# Varying an antibody against a TIGR02647 family protein

The starting design is an antibody Fv that sits across helix and loop residues of its target, a TIGR02647 family protein from Gammaproteobacteria. Every structure and effect on binding here is a computer's prediction, not a measurement.

Target sequence: MPYHDNVVDELNLLVKFNLRSMQEGIKVHHDAEISLVEAAERLHSKGMITQIDGGYLTDRGVETAEKAHALVAALEVKMY

Starting design: VH: QITLKESGPTLVKPTQTLTLTCTVSGFSLTDNGVHWIRQPPGKALEWLGVIYPLNRKFYNAAFMSRLTITKDNSKNQVVLTMNNMDPVDTATYYCARTDILINGFAYWGQGTLVTVSS VL: DIQMTQSPSSLSASVGDRVTITCKASQDIEQWLAWYQQKPGKAPKLLIYDATKLHTGVPDRFSGSGYGTDFTFTISSLQPEDIATYFCQQSARRPYTFGQGTKLEIK

The two are predicted to dock like this:
């Protein structure tokens, strides 16, 4: 399974970052859902975000988040 | 082997537009962002901006009004365009990229000196 | 923007000396600091990333330390080929910013 729960949680966090402006960061509070807190810790350890609880996207983080946003956009086309 | 190489004019007159091309090899512009960085003679390096694989772009606010970065993935080229050049823009211009596992500019072009004078 | 301040601006030392250069960030940048070596007419060469990690192929006489705002770069035993200008750079926030550099000379 290439999309393990941990990978999905990390992708969900990455797509929360606003790629239009790099002046906005994210804060994951310590009392947020544990899966989200742990996803932030893993992204930080992978060098994708600047702080263990969010912060800003690193260079690697932007490269990854850009692709994640594109995938979500492609899959969420509305069928009306 | 990963390489980057800057090319373009070495002399530009004030008010003219500078166009520099960064030609890359050993990696795909669909996988990595490419940054432009300059160094005025005897001064600190200045980060100008970046273009990412899916065309996300960020510019240093100090240059944003006159700076454009574009790319052509099939030609392995990233293009810097800077309008309204001034003698203070005289610098060596570099393209550079980080490494996938390294938060730092691991790969640099050789640089090209652009002189802005009458 | 995050300002990076290096000291000293220039330094003269003998072969075999321990050399120390410092870099101070105007804001907390955690570990997101790199050190570069630049020789005249050449592009910068990455030596240290994430404040303390040695880049592949860089001799282990080079090291870095620090976290937050205060960082130190050290050459444990200066060699003749280490004549260069050394720069720090933060990557915590765009725009990325560089120190003014330290010019290192051999006595």
């Amino acid at each position: 399974m290439p999309y393990h729960d941990n990978v999905v949680d990390e992708l969900n966090l990455l797509v929360k970052f606003n790629l239009r402006s790099m002046q906005e960061g994210i804060k994951v509070h310590h009392d947020a859902e544990i899966s989200l807190v742990e996803a932030a810790e893993r992204l930080h350890s992978k060098g994708m975000i600047t702080q263990i609880d969010g912060g800003y996207l690193t260079d690697r983080g932007v490269e990854t988040a850009e692709k994640a946003h594109a995938l979500v956009a492609a899959l969420e086309v509305k069928m009306y | 082997q990963i390489t980057l190489k800057e090319s373009g004019p070495t002399l530009v007159k004030p008010t003219q537009t500078l166009t520099l091309t960064c030609t890359v090899s050993g990696f795909s512009l669909t996988d990595n962002g490419v940054h432009w960085i300059r160094q005025p003679p005897g001064k600190a390096l200045e980060w100008l901006g970046v273009i990412y694989p899916l065309n996300r772009k960020f510019y240093n606010a100090a240059f944003m009004s006159r700076l454009t970065i574009t790319k052509d993935n099939s030609k392995n080229q990233v293009v810097l365009t800077m309008n309204n050049m001034d003698p203070v823009d005289t610098a060596t211009y570099y393209c550079a990229r980080t490494d996938i596992l390294i938060n730092g500019f691991a790969y640099w072009g050789q640089g090209t000196l652009v002189t802005v004078s009458s | 923007d995050i300002q990076m301040t290096q000291s000293p601006s220039s330094l003269s030392a003998s072969v075999g000396d321990r050399v120390t250069i410092t870099c101070k960030a105007s804001q907390d940048i955690e570990q997101w600091l790199a050190w570069y070596q630049q020789k005249p007419g050449k592009a910068p060469k990455l030596l240290i990333y994430d404040a303390t990690k040695l880049h592949t192929g860089v001799p282990d006489r080079f090291s870095g330390s620090g976290y937050g705002t205060d960082f130190t770069f050290t050459i444990s035993s200066l060699q003749p080929e280490d004549i260069a200008t050394y720069f720090c750079q933060q990557s915590a926030r765009r725009p990325y910013t560089f120190g003014q550099g330290t010019k290192l000379e051999i006595k």

Numbering is sequential along each chain. Antibody residues are marked heavy or light, and all others are the target's.

Heavy CDR-H2 lies along Val62, Glu63, Glu66 and Lys67, while heavy His35, Tyr52 and Thr98 all hydrogen-bond to the target's Asp59. The light chain rests on Met22, Thr50, Gln51 and Tyr56. Each trial is compared with the parent sequence, the best design so far.

## Around Asp59, Arg60 and Glu63

The way I see it, combining heavy p.Asn32His, p.Phe58Ala and p.Asp99Ser with light p.Tyr96Arg is a large loss for predicted binding. In the parent, heavy Phe58 covers Ser21, Met22 and Val62, heavy Asp99 bonds through its backbone to Arg60, and the other two only graze the target. The variant cannot be placed reliably, so no single change can be blamed. None is kept.

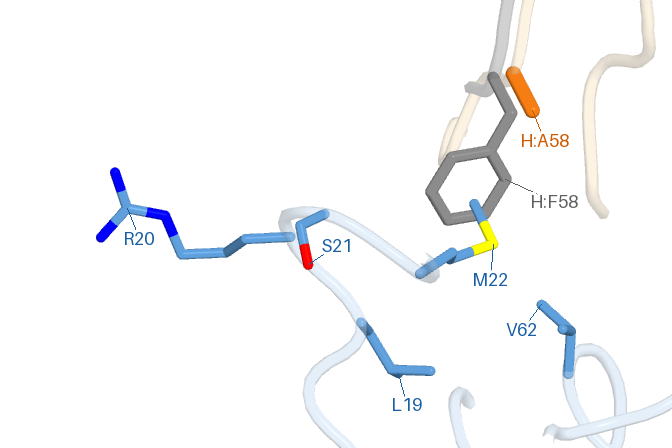
Heavy p.Phe58Ala beside Ser21, Met22 and Val62, with the old side chain gray, the new one orange and target residues blue. Only one of the repeated predictions is pictured each time, with dashes for its possible hydrogen bonds; only those that persist from model to model count as bonds in the text.

The heavy p.Leu101Phe variant's predicted affinity probably stays level with the parent sequence. Leucine brushes Arg60, whereas the larger ring rests on Lys46. The new contact brings no evident benefit, and leucine stays.

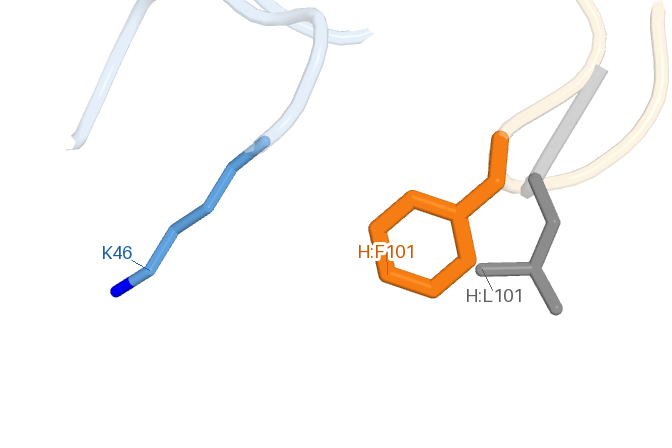
Heavy p.Leu101Phe beside Lys46.

Seemingly, the heavy p.Asn32Lys variant's computed affinity is higher than the parent's. Asparagine hardly reaches Glu63, but the longer, positively charged lysine lies against it and forms a salt bridge. That charge pairing likely explains the gain, though packing also shifts elsewhere. This variant becomes the parent sequence.

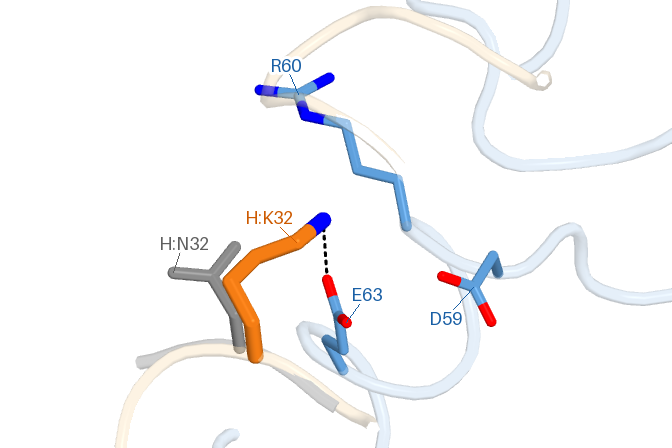
Heavy p.Asn32Lys with Asp59, Arg60 and Glu63.

## Around Thr50 and Gln51

As I read it, heavy p.Pro53Ser and p.Asn103Asp with light p.Trp32Ile and p.Arg93Asn make a loss for modelled binding. Heavy Ser53 gains hydrogen bonds to Glu63, but heavy Lys32 loses its salt bridge there, and heavy Asp103 loosens from Thr58. The light changes remove hydrogen bonds to Gln23, Tyr56 and the Thr50 backbone. Any of these losses could matter, and the set is dropped.

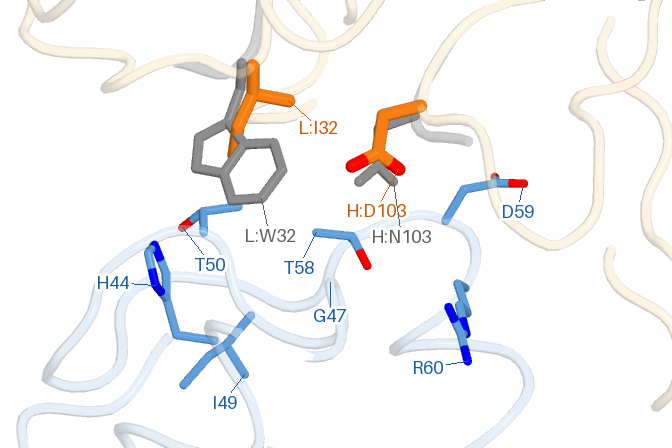
Light p.Trp32Ile and heavy p.Asn103Asp with Gly47, Thr50 and Thr58.

With light p.Glu30Leu, expected affinity probably matches the parent's. Leucine keeps the packing on Gln51 but cannot hydrogen-bond to His44, suggesting that this bond contributes little. The parent stands.

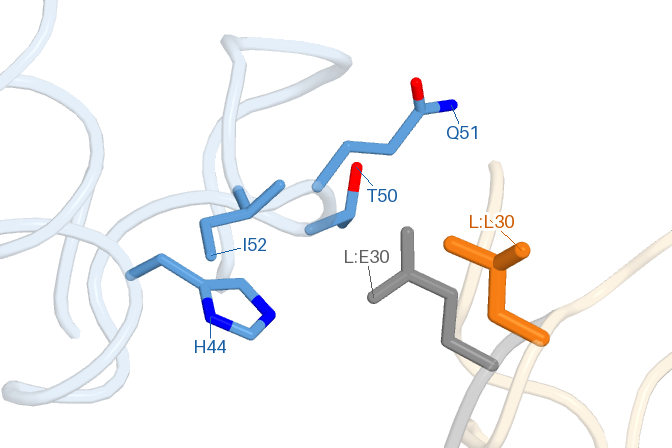
Light p.Glu30Leu near His44 and Gln51.

## CDR-H2 and its neighbours

Heavy p.Tyr52Asn seemingly leaves predicted affinity far below the parent's. Tyrosine hydrogen-bonds to Asp59 and spreads its ring over Asp59, Val62 and Glu63. Asparagine is presumably too small to do both, although the variant has no dependable pose to inspect. Tyrosine stays.

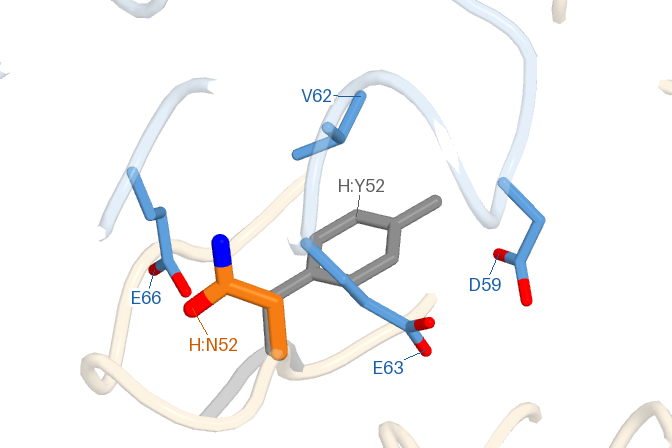
Heavy p.Tyr52Asn, laid onto the parent's pose, with Asp59, Val62 and Glu63.

The way I see it, heavy p.Arg56Thr is a gain for predicted binding. Threonine gives up arginine's hydrogen bond to the Leu19 backbone but keeps its other contacts, adding packing on Val62 and a side-chain hydrogen bond to Glu66. A short side chain with a hydroxyl appears to suit this spot against the helix. The change is carried forward.

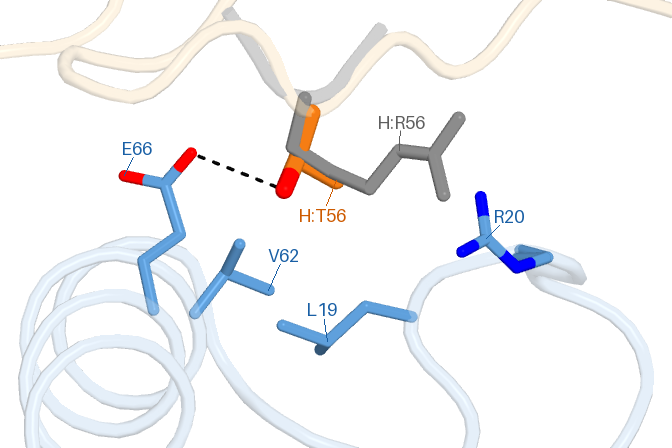
Heavy p.Arg56Thr among Leu19, Val62 and Glu66.

The heavy p.Thr56Trp variant's computed affinity probably sinks below the new parent's. Tryptophan reaches Met22, Ala65 and His69 but loses Leu19 and the side-chain bond to Glu66. Heavy Trp47 and light Arg94 also come off Met22, so the bulky ring may displace useful contacts. Threonine remains.

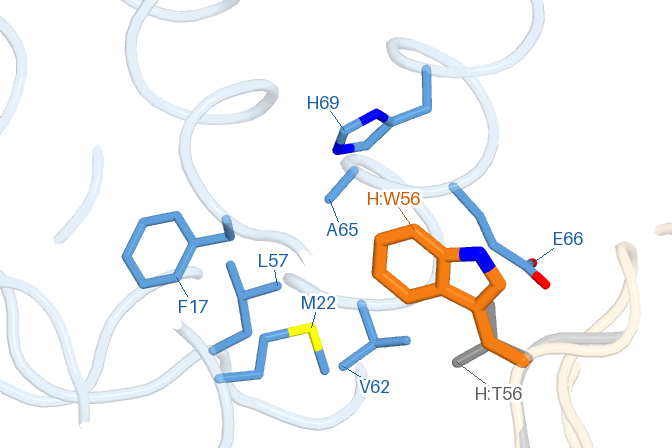
Heavy p.Thr56Trp with Met22, Ala65, Glu66 and His69.

With heavy p.Asp31Ser, p.Lys32His and p.Thr56Tyr plus light p.Ala92Gly, modelled affinity is seemingly far lower. Heavy His32 lacks the salt bridge to Glu63, and heavy Tyr56 lies on Leu19, Arg20 and Glu66 without either of threonine's hydrogen bonds. The other two positions skim the target before and after. Losing bonds to both glutamates is a plausible cause, though no change is isolated. The set is discarded.

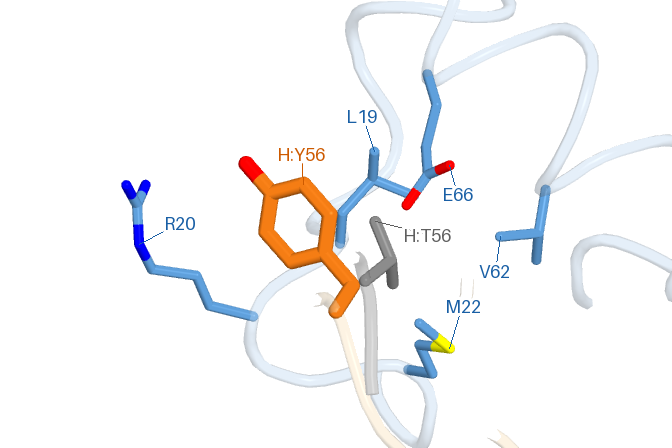
Heavy p.Thr56Tyr with Leu19, Arg20 and Glu66.

To my eye, heavy p.Thr56Ser is a non-event for predicted binding. Serine keeps both bonds to Glu66 but, lacking the methyl group, loses Leu19 and Val62. The hydrogen bonds therefore seem more important than that packing. The parent keeps threonine.

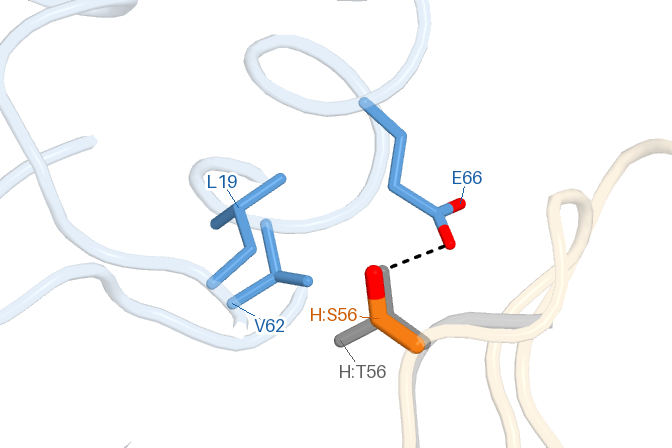
Heavy p.Thr56Ser near Leu19, Val62 and Glu66.

For heavy p.Phe58Val and p.Thr98His with light p.Gln31Thr and p.Trp32Gln, expected affinity probably holds level. Heavy Val58 retains only Met22, while heavy His98 preserves the bond to Asp59. Light Thr31 loses a faint contact with His44, and light Gln32 touches Thr50 without bonding to it. Light Arg94 and light Tyr96 gain polar contacts with Asp59, which may compensate. The parent is unchanged.

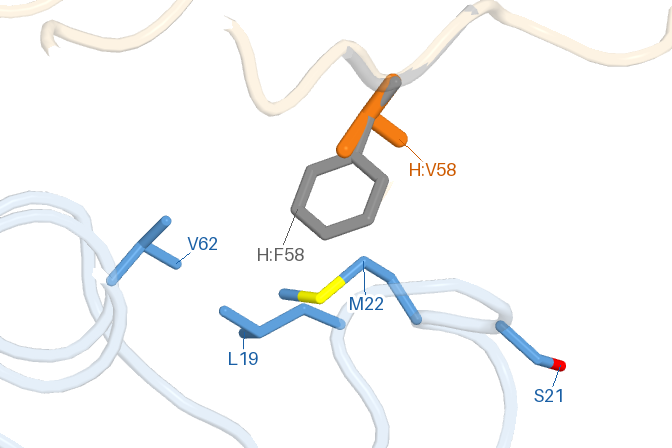
Heavy p.Phe58Val with Leu19, Ser21, Met22 and Val62.

Seemingly, the heavy p.Thr56Pro variant's predicted affinity is far lower than the parent's. Proline still touches Glu66 but loses both bonds to it, along with the packing on Leu19 and Val62. It has neither a backbone NH nor a hydroxyl to donate, and its rigid ring may also distort the loop. It is not kept.

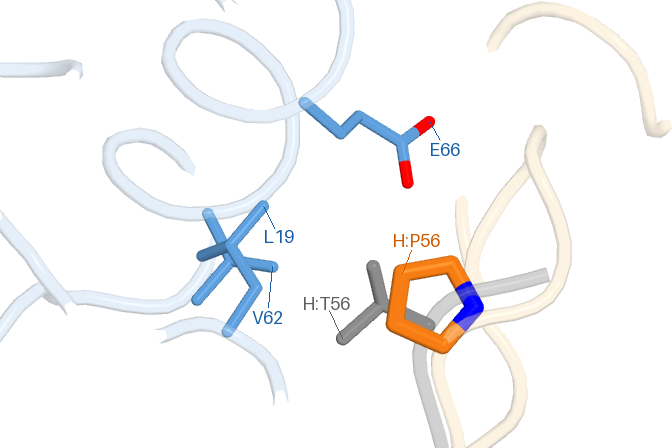
Heavy p.Thr56Pro beside Leu19, Val62 and Glu66.

As I see it, heavy p.Asn55Arg makes little difference to computed binding. The backbone bond to Glu66 gives way to a glancing contact, so that bond appears dispensable. Asparagine stays.

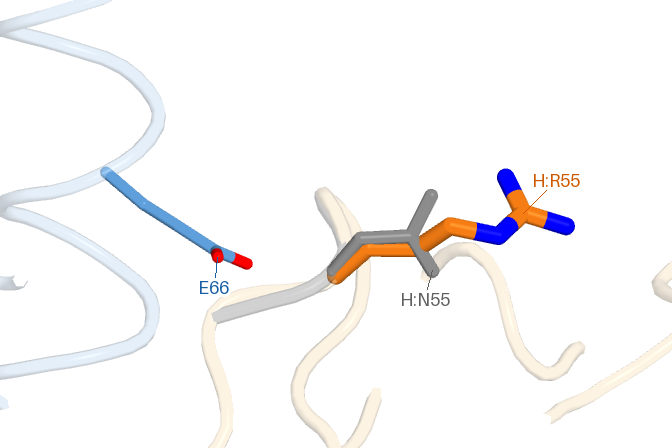
Heavy p.Asn55Arg beside Glu66.

## CDR-H3 and the light-chain loops

With heavy p.Asp99Gly, p.Ile100Ser and p.Gly104Ala plus light p.Glu30Asp, predicted affinity probably rises above the parent's. The three heavy positions have no steady contact beforehand, and afterwards only heavy Ser100 grazes Arg60. Light Asp30 keeps the His44 bond but leaves Gln51, while heavy Asn103 gains a bond to the Gly47 backbone. These contacts do not clearly explain the gain, which might reflect the shape of CDR-H3. All four changes enter the parent sequence.

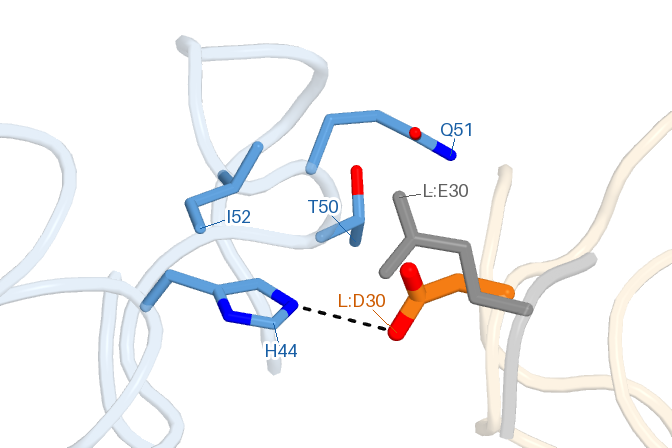
Light p.Glu30Asp near His44 and Gln51.

The light p.Ala92Gln variant's modelled affinity is seemingly about the same as this parent's. Alanine only skims Thr50 and Tyr56, whereas glutamine packs against and hydrogen-bonds to Thr50 and Gln51. The new bonds may merely repay the cost of shedding water. Alanine stays.

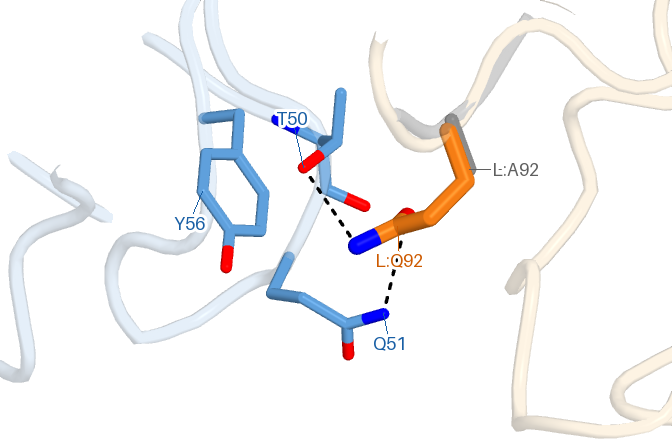
Light p.Ala92Gln with Thr50, Gln51 and Tyr56.

## The whole interface

The best design carries heavy p.Asn32Lys, p.Arg56Thr, p.Asp99Gly, p.Ile100Ser and p.Gly104Ala with light p.Glu30Asp. Its interface is modelled with confidence, and it is predicted to bind far better than the start.

Final design: VH: QITLKESGPTLVKPTQTLTLTCTVSGFSLTDKGVHWIRQPPGKALEWLGVIYPLNTKFYNAAFMSRLTITKDNSKNQVVLTMNNMDPVDTATYYCARTGSLINAFAYWGQGTLVTVSS VL: DIQMTQSPSSLSASVGDRVTITCKASQDIDQWLAWYQQKPGKAPKLLIYDATKLHTGVPDRFSGSGYGTDFTFTISSLQPEDIATYFCQQSARRPYTFGQGTKLEIK

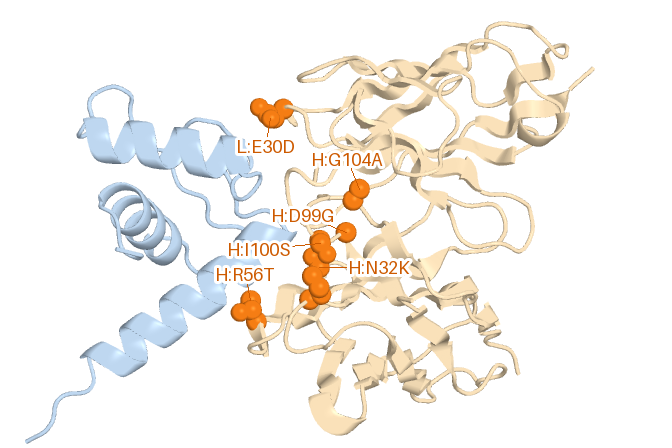
The final complex, with the target pale blue, the antibody pale orange and side chains that differ from the start as orange spheres.

The predictions favor a binder that engages the target's acidic Asp59, Glu63 and Glu66. That means a tyrosine at heavy 52 to bond and pack, a positive lysine at heavy 32 facing Glu63, and threonine or serine at heavy 56 to hold Glu66 through both backbone and hydroxyl. They also favor heavy Gly99, Ser100 and Ala104 with light Asp30, though the evidence covers only the set.

They argue against shrinking heavy Tyr52 to asparagine and against bulky side chains or proline at heavy 56. Extra contacts with Lys46, Thr50 or Gln51 are not, by themselves, enough to raise predicted affinity.